Binder design against a carbohydrate-binding domain-containing protein

A phenylalanine in a surface loop was the most distinctive residue of the site on this target, a carbohydrate-binding domain-containing protein. Around it lay further loops mixing hydrophobic, polar and acidic side chains. The binder was a helical miniprotein of 65 residues. All structures were computed, and every effect came from comparing predicted interfaces, with nothing measured at the bench.

Target sequence: MPLADTSALLYTKSMNNFKPLAEDRIAHYNCCKVGQKFSIDGNLDKPAWKGAEKSRRFVDLVTGEQAFLNTQMAALWDDEALYVAYWVEEPAVRASFTERDSLVWFDNDVETFFAGEDCYYEFEINAYGTVYEVFFIYQDALKKGSRFDVPQFDLHSRDVDVLSGFQDPTRFRKHPRGRRWAFMDFDFPGLKSAVKVDGKINDPSHVDKGWTVELAFPWEGFKILNPGKNFPPKEGDTLRGQFFRFEALHYHGKTITESVGWALNEHGVYDSHIPENFAYLHFSEKQ

Starting binder: MSFPTAEEILLMLPAVKYQFGKSPKIQKAFLTYAIRQLEKKKRELGDDDDDDDDKLIAFLRSLLQ

The binder's first helix ran along the target's loop from Leu249 to Thr257, while its second crossed Phe68 and continued toward Thr63. Each variant was made from the best design so far, called the reference, and compared with it.

1. The first variant combined Phe20Leu, Lys25Ala and Gln37Arg. Phe20, in the first helix, had rested against the target's Pro91 and Leu249; in the second helix, Lys25 grazed Glu89 and Gln37 hydrogen-bonded to Thr63. Predicted affinity was compromised. The binder settled into a different pose, with Leu20 making no lasting contact and Ala25 just brushing Gln66. Arg37 formed a salt bridge with Glu258 and a hydrogen bond to the backbone of Ser259. These apparently did not make up for the lost contacts, though no single replacement could be blamed.

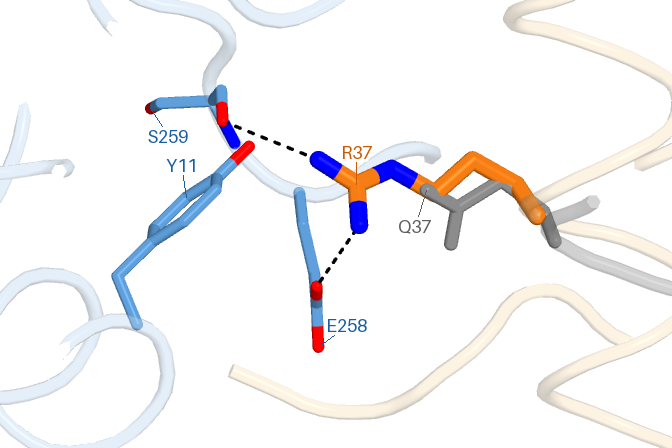
Gln37Arg near the target's Glu258 and Ser259, with the old binder laid onto the new pose (old side chain gray, new one orange, target residues blue). Throughout, dashed lines are the polar contacts of just the one model drawn; the text goes by what most predictions agree on, which may be fewer bonds.

2. Arg36Gln changed a residue of the second helix that lay against the target's Glu65. I'd call it a heavy loser for predicted binding. The binder could no longer be placed with confidence. No salt bridge had been evident, but a long, positive side chain probably suited this acidic neighbor better than a shorter, neutral amide.

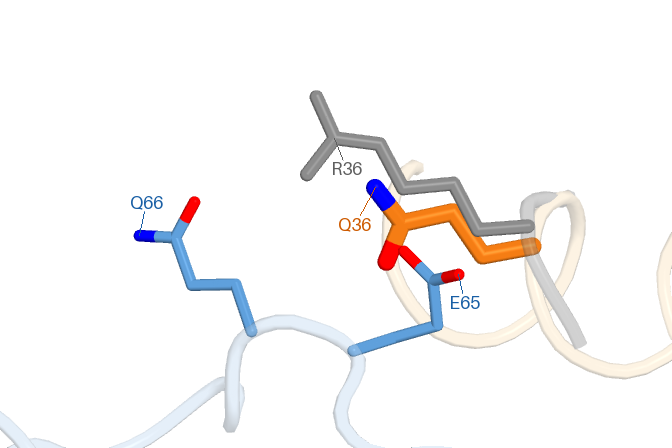
Arg36Gln beside the target's Glu65 and Gln66.

3. Phe20His, Lys25Arg and Phe30Met came together. Phe20 had touched the target's Pro91 and Leu249, Lys25 had skimmed Glu89, and Phe30, in the second helix, had leaned on Phe68. Modelled binding seemed far weaker than for the reference, and no reliable pose emerged. Trading one phenyl ring for a polar imidazole and another for a flexible chain may have loosened the hydrophobic center, but the effects could not be separated.

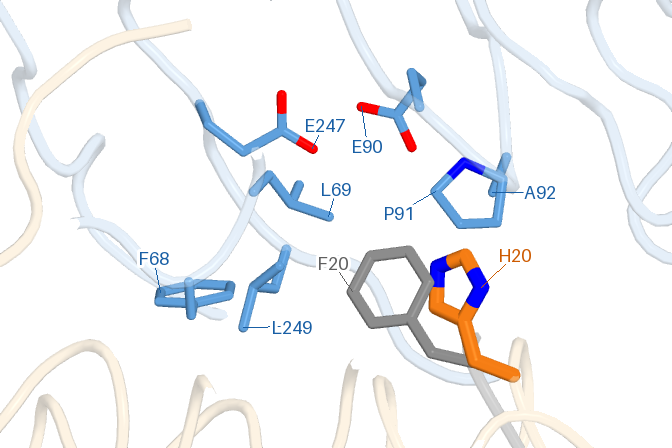
Phe20His overlaid on the earlier pose, near the target's Glu90, Pro91 and Leu249.

4. Leu11Val shortened a side chain of the first helix that met the target's Ile256 and Thr257. Predicted binding was essentially unaffected, and the reference stayed. Valine only just reached the same residues, which suggested that close packing here contributed little.

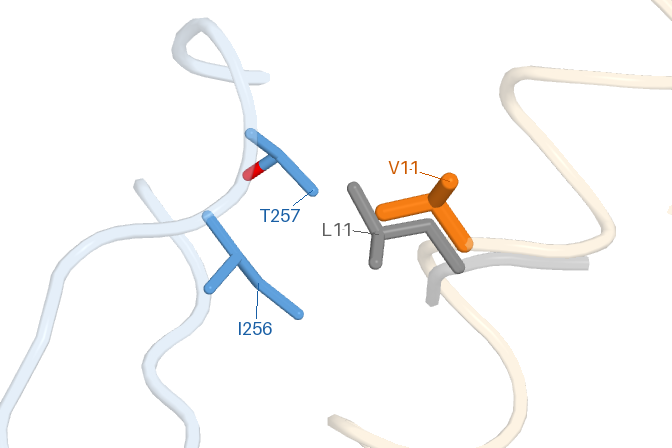
Leu11Val next to the target's Ile256 and Thr257.

5. Met12Leu, Tyr18Trp and Phe20Asp all fell in the first helix. Met12 had reached the target's Phe68, Leu249 and Thr257, Tyr18 had lain along Tyr251 and His252, and Phe20 had covered Pro91 and Leu249. Computed affinity was severely compromised, and the binder's position became uncertain. A carboxylate on a hydrophobic patch near the target's Glu90 was a plausible cause, although either of the other changes could have contributed.

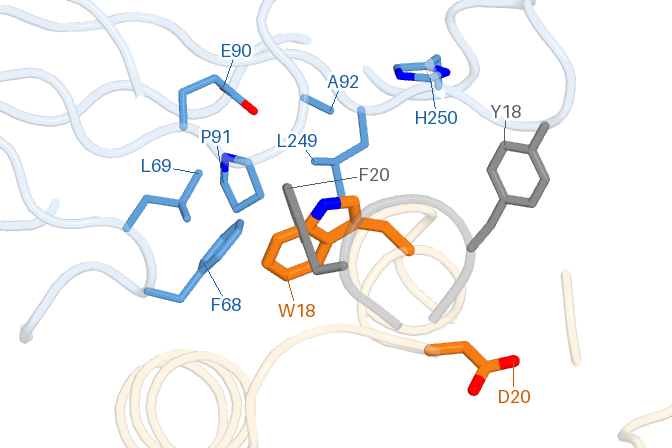
Tyr18Trp and Phe20Asp overlaid on the earlier pose, with the target's Pro91, Leu249 and His250.

6. Met12Ile, on its own, altered the side chain that spanned the target's Phe68, Leu249 and Thr257. I'd call this a loser by a wide margin for predicted binding. No dependable complex was obtained. Both residues are hydrophobic, so shape was the likelier issue: methionine is long and can bend between neighbors, whereas isoleucine carries its bulk close to the backbone.

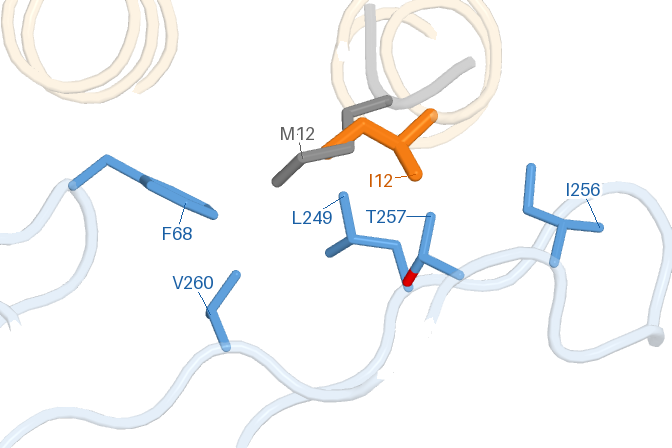
Met12Ile overlaid on the earlier pose, among the target's Phe68, Leu249 and Thr257.

7. Tyr18Thr removed the binder ring that lay beside the target's Tyr251 and His252. Expected binding strength fell far below that of the reference, with no well-defined pose. Threonine was probably too short to reach this loop, and its β-branched side chain is also less comfortable in a helix.

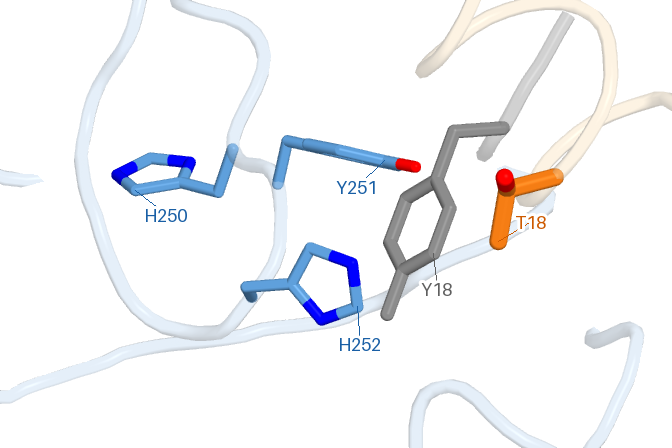
Tyr18Thr alongside the target's His250, Tyr251 and His252.

8. Tyr33Met replaced a residue of the second helix that hydrogen-bonded to the target's Asp60 and sat against Phe68. Predicted binding suffered badly, and the binder found no convincing placement. Tyrosine seemed to do two jobs here, offering a hydroxyl to the carboxylate and a ring to the phenylalanine. Methionine could supply only some nonpolar surface.

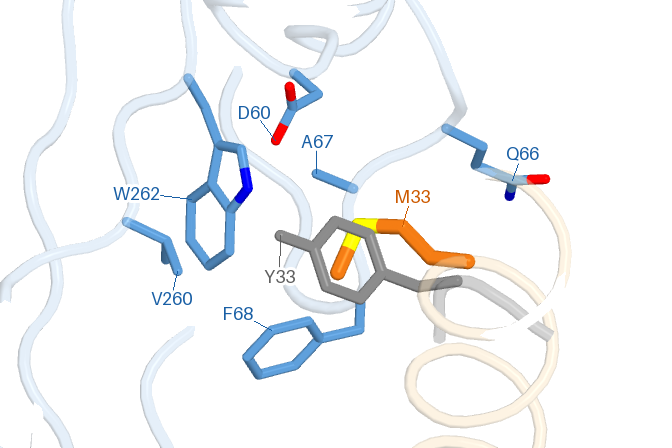
Tyr33Met overlaid on the earlier pose, near the target's Asp60, Ala67 and Phe68.

9. Gln37Asn took a methylene out of the binder side chain that hydrogen-bonded to the target's Thr63. Predicted affinity improved, and this variant became the reference. Asn37 kept the bond and also touched Glu65. Elsewhere, the binder's Tyr33 gained contact with Ala67, and its Phe3 moved from Thr63 to Val260. The shorter amide may have let the helix sit more snugly while holding the same partner.

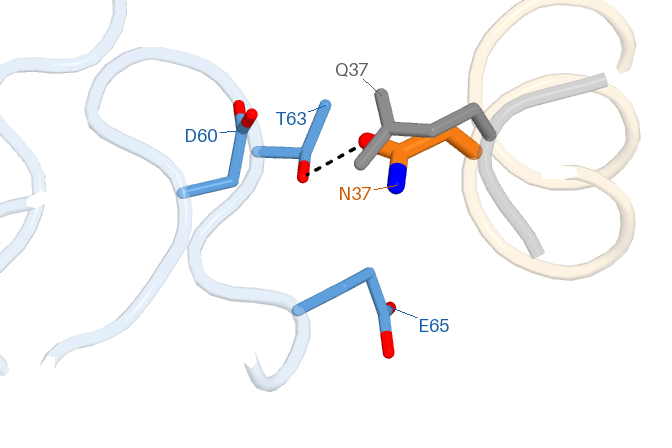
Gln37Asn with the target's Asp60, Thr63 and Glu65.

10. Tyr18Glu put an acidic side chain in place of the ring against the target's Tyr251 and His252. I'd call it a winner for modelled binding, and it was carried forward along with Asn37. Glu18 still touched both residues and added a hydrogen bond to the backbone of His252. Nearby, Met12 exchanged Val260 for Ile256, Phe3 returned from Val260 to Thr63, and Ala15 lost Leu249. The position evidently did not need a ring. Glutamate probably had the reach that threonine lacked, with a tip able to accept a backbone hydrogen bond.

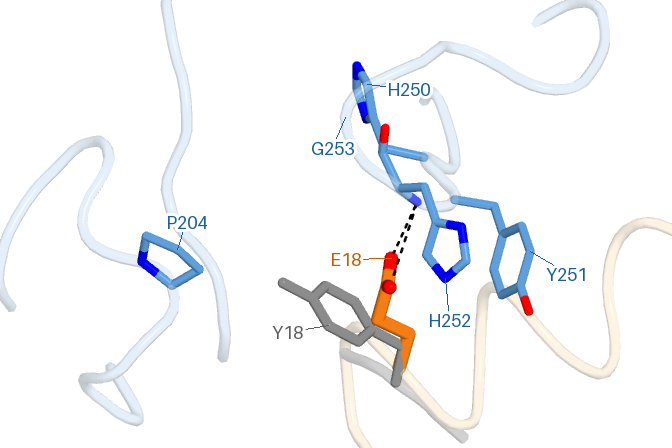
Tyr18Glu beside the target's Tyr251, His252 and Gly253.

11. The next variant carried Glu8Met, Phe20Val and Tyr33Asn. In the reference, Glu8 of the first helix grazed the target's Thr257, Phe20 met Leu69, Pro91 and Leu249, and Tyr33 engaged Asp60 and Phe68. Predicted binding seemed much weaker than for the reference, and the pose was unresolved. Two large rings had given way to small side chains that probably could not fill their places. The loss of Tyr33 echoed variant 8, though its share here was unknown.

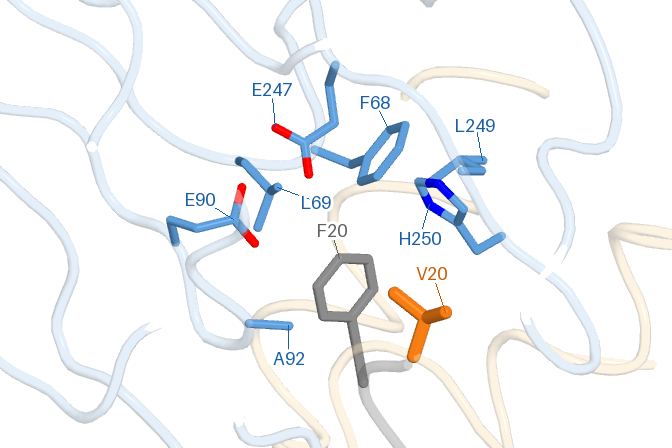
Phe20Val overlaid on the earlier pose, with the target's Leu69, Glu90 and Leu249.

12. Glu8Asp, Val16Thr and Glu18Asp were all conservative replacements in the first helix. Glu8 had brushed the target's Thr257, Val16 had touched Phe68, and Glu18 had bonded to the backbone of His252. Computed binding suffered greatly, leaving no trustworthy pose. Asp18 may have fallen short of the loop, Thr16 brought a hydroxyl to a hydrophobic contact, and all three new residues favor helices less. Any of these could have mattered.

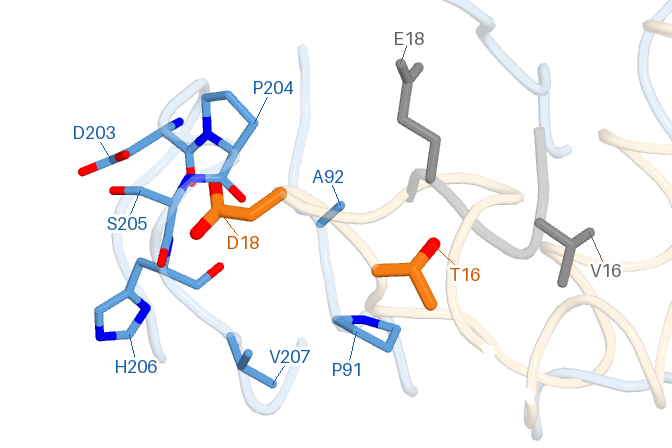
Glu18Asp and Val16Thr overlaid on the earlier pose, with the target's Pro91, Ser205 and Val207.

13. Asp50Ser changed a residue in the binder's third helix that had no persistent contact with the target. Predicted affinity was more or less unaltered, and the reference was kept. Serine also stayed clear of the target, so losing this charge presumably mattered little to the interface.

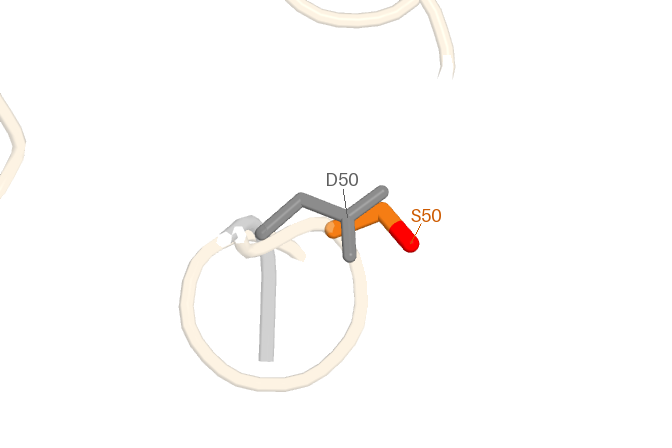
Asp50Ser, with no target residue close enough to be drawn.

14. Phe20Gln, Ile26Leu and Phe30Tyr were made together. Phe20 and, from the second helix, Ile26 had shared the target's Leu69 and Pro91, while Phe30 adjoined Phe68. I'd call the combination a severe loser for predicted binding. The binder had no secure position. Extra polarity at 20 and 30, with a reshaped side chain at 26, may have disturbed this hydrophobic cluster, but none was tested alone.

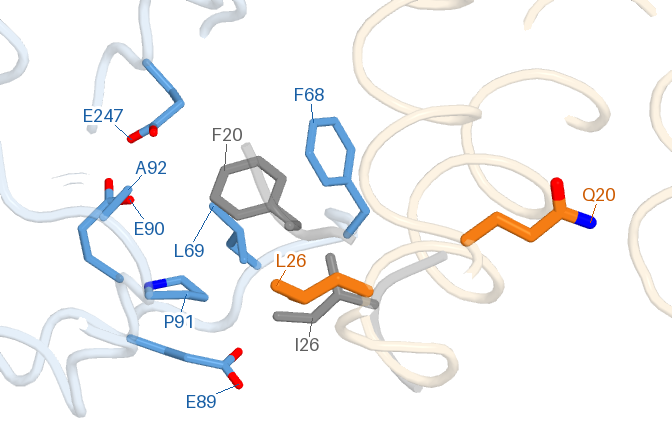
Phe20Gln and Ile26Leu overlaid on the earlier pose, near the target's Leu69, Glu90 and Pro91.

15. Pro4Phe, Phe20Tyr and Ile26Val were combined. Pro4, in the N-terminal loop, had made no stable contact; Phe20 had met the target's Leu69, Pro91 and Leu249, and Ile26 had touched Leu69 and Pro91. Modelled binding seemed stronger than for the reference, and all three were kept. Tyr20 stayed against Pro91 and hydrogen-bonded to Glu90 and Glu247, Phe4 reached Val260, and Val26 retained Leu69. The binder's Ser2 gained contact with Val62 and a hydrogen bond to the backbone of Tyr270, and Glu8 closed on Thr257, while Asn37 lost Glu65. A ring that also served nearby carboxylates was an attractive explanation, but the better-anchored N-terminus could equally have helped.

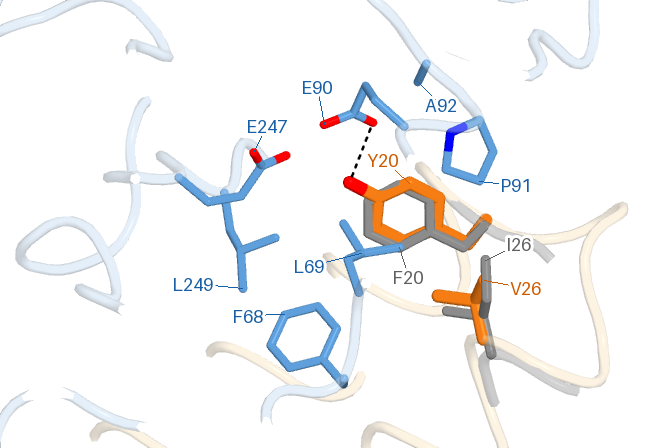
Phe20Tyr and Ile26Val with the target's Leu69, Glu90, Pro91 and Glu247.

Variant 15 was the best design overall, differing from the start by Pro4Phe, Tyr18Glu, Phe20Tyr, Ile26Val and Gln37Asn. Its interface was confidently modelled, and its predicted binding was far better than that of the starting binder.

Final binder: MSFFTAEEILLMLPAVKEQYGKSPKVQKAFLTYAIRNLEKKKRELGDDDDDDDDKLIAFLRSLLQ

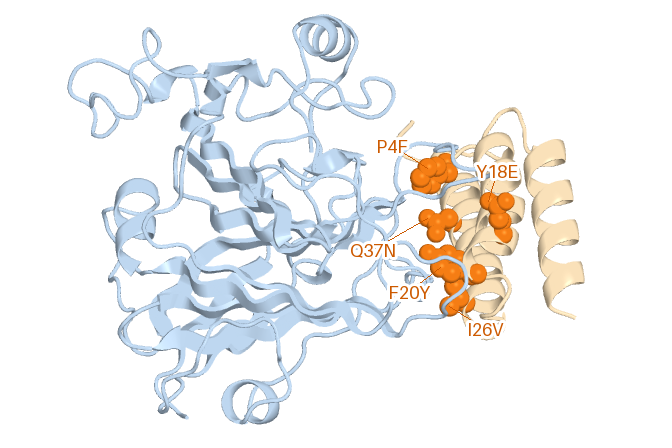
The final complex, with the target pale blue, the binder pale orange and the side chains that differ from the start as orange spheres.

The predictions favored a hydrophobic center over the target's Phe68, Leu69, Pro91 and Leu249, edged with polar groups of the right length. On the binder, single replacements supported a flexible methionine at 12, a tyrosine at 33 for Asp60 and Phe68, and an arginine at 36 beside Glu65. They also favored glutamate at 18 for the His252 backbone and asparagine at 37 for Thr63. Evidence from combined changes pointed, less firmly, to tyrosine at 20 for Glu90 and Glu247, phenylalanine at 4 and 30, and valine at 16 and 26. Positions 11 and 50 tolerated the smaller residues tried. The things to avoid appeared to be branching at 12, short side chains at 18, loss of the charged arginine at 36, and giving up the six-membered rings at 20 and 33.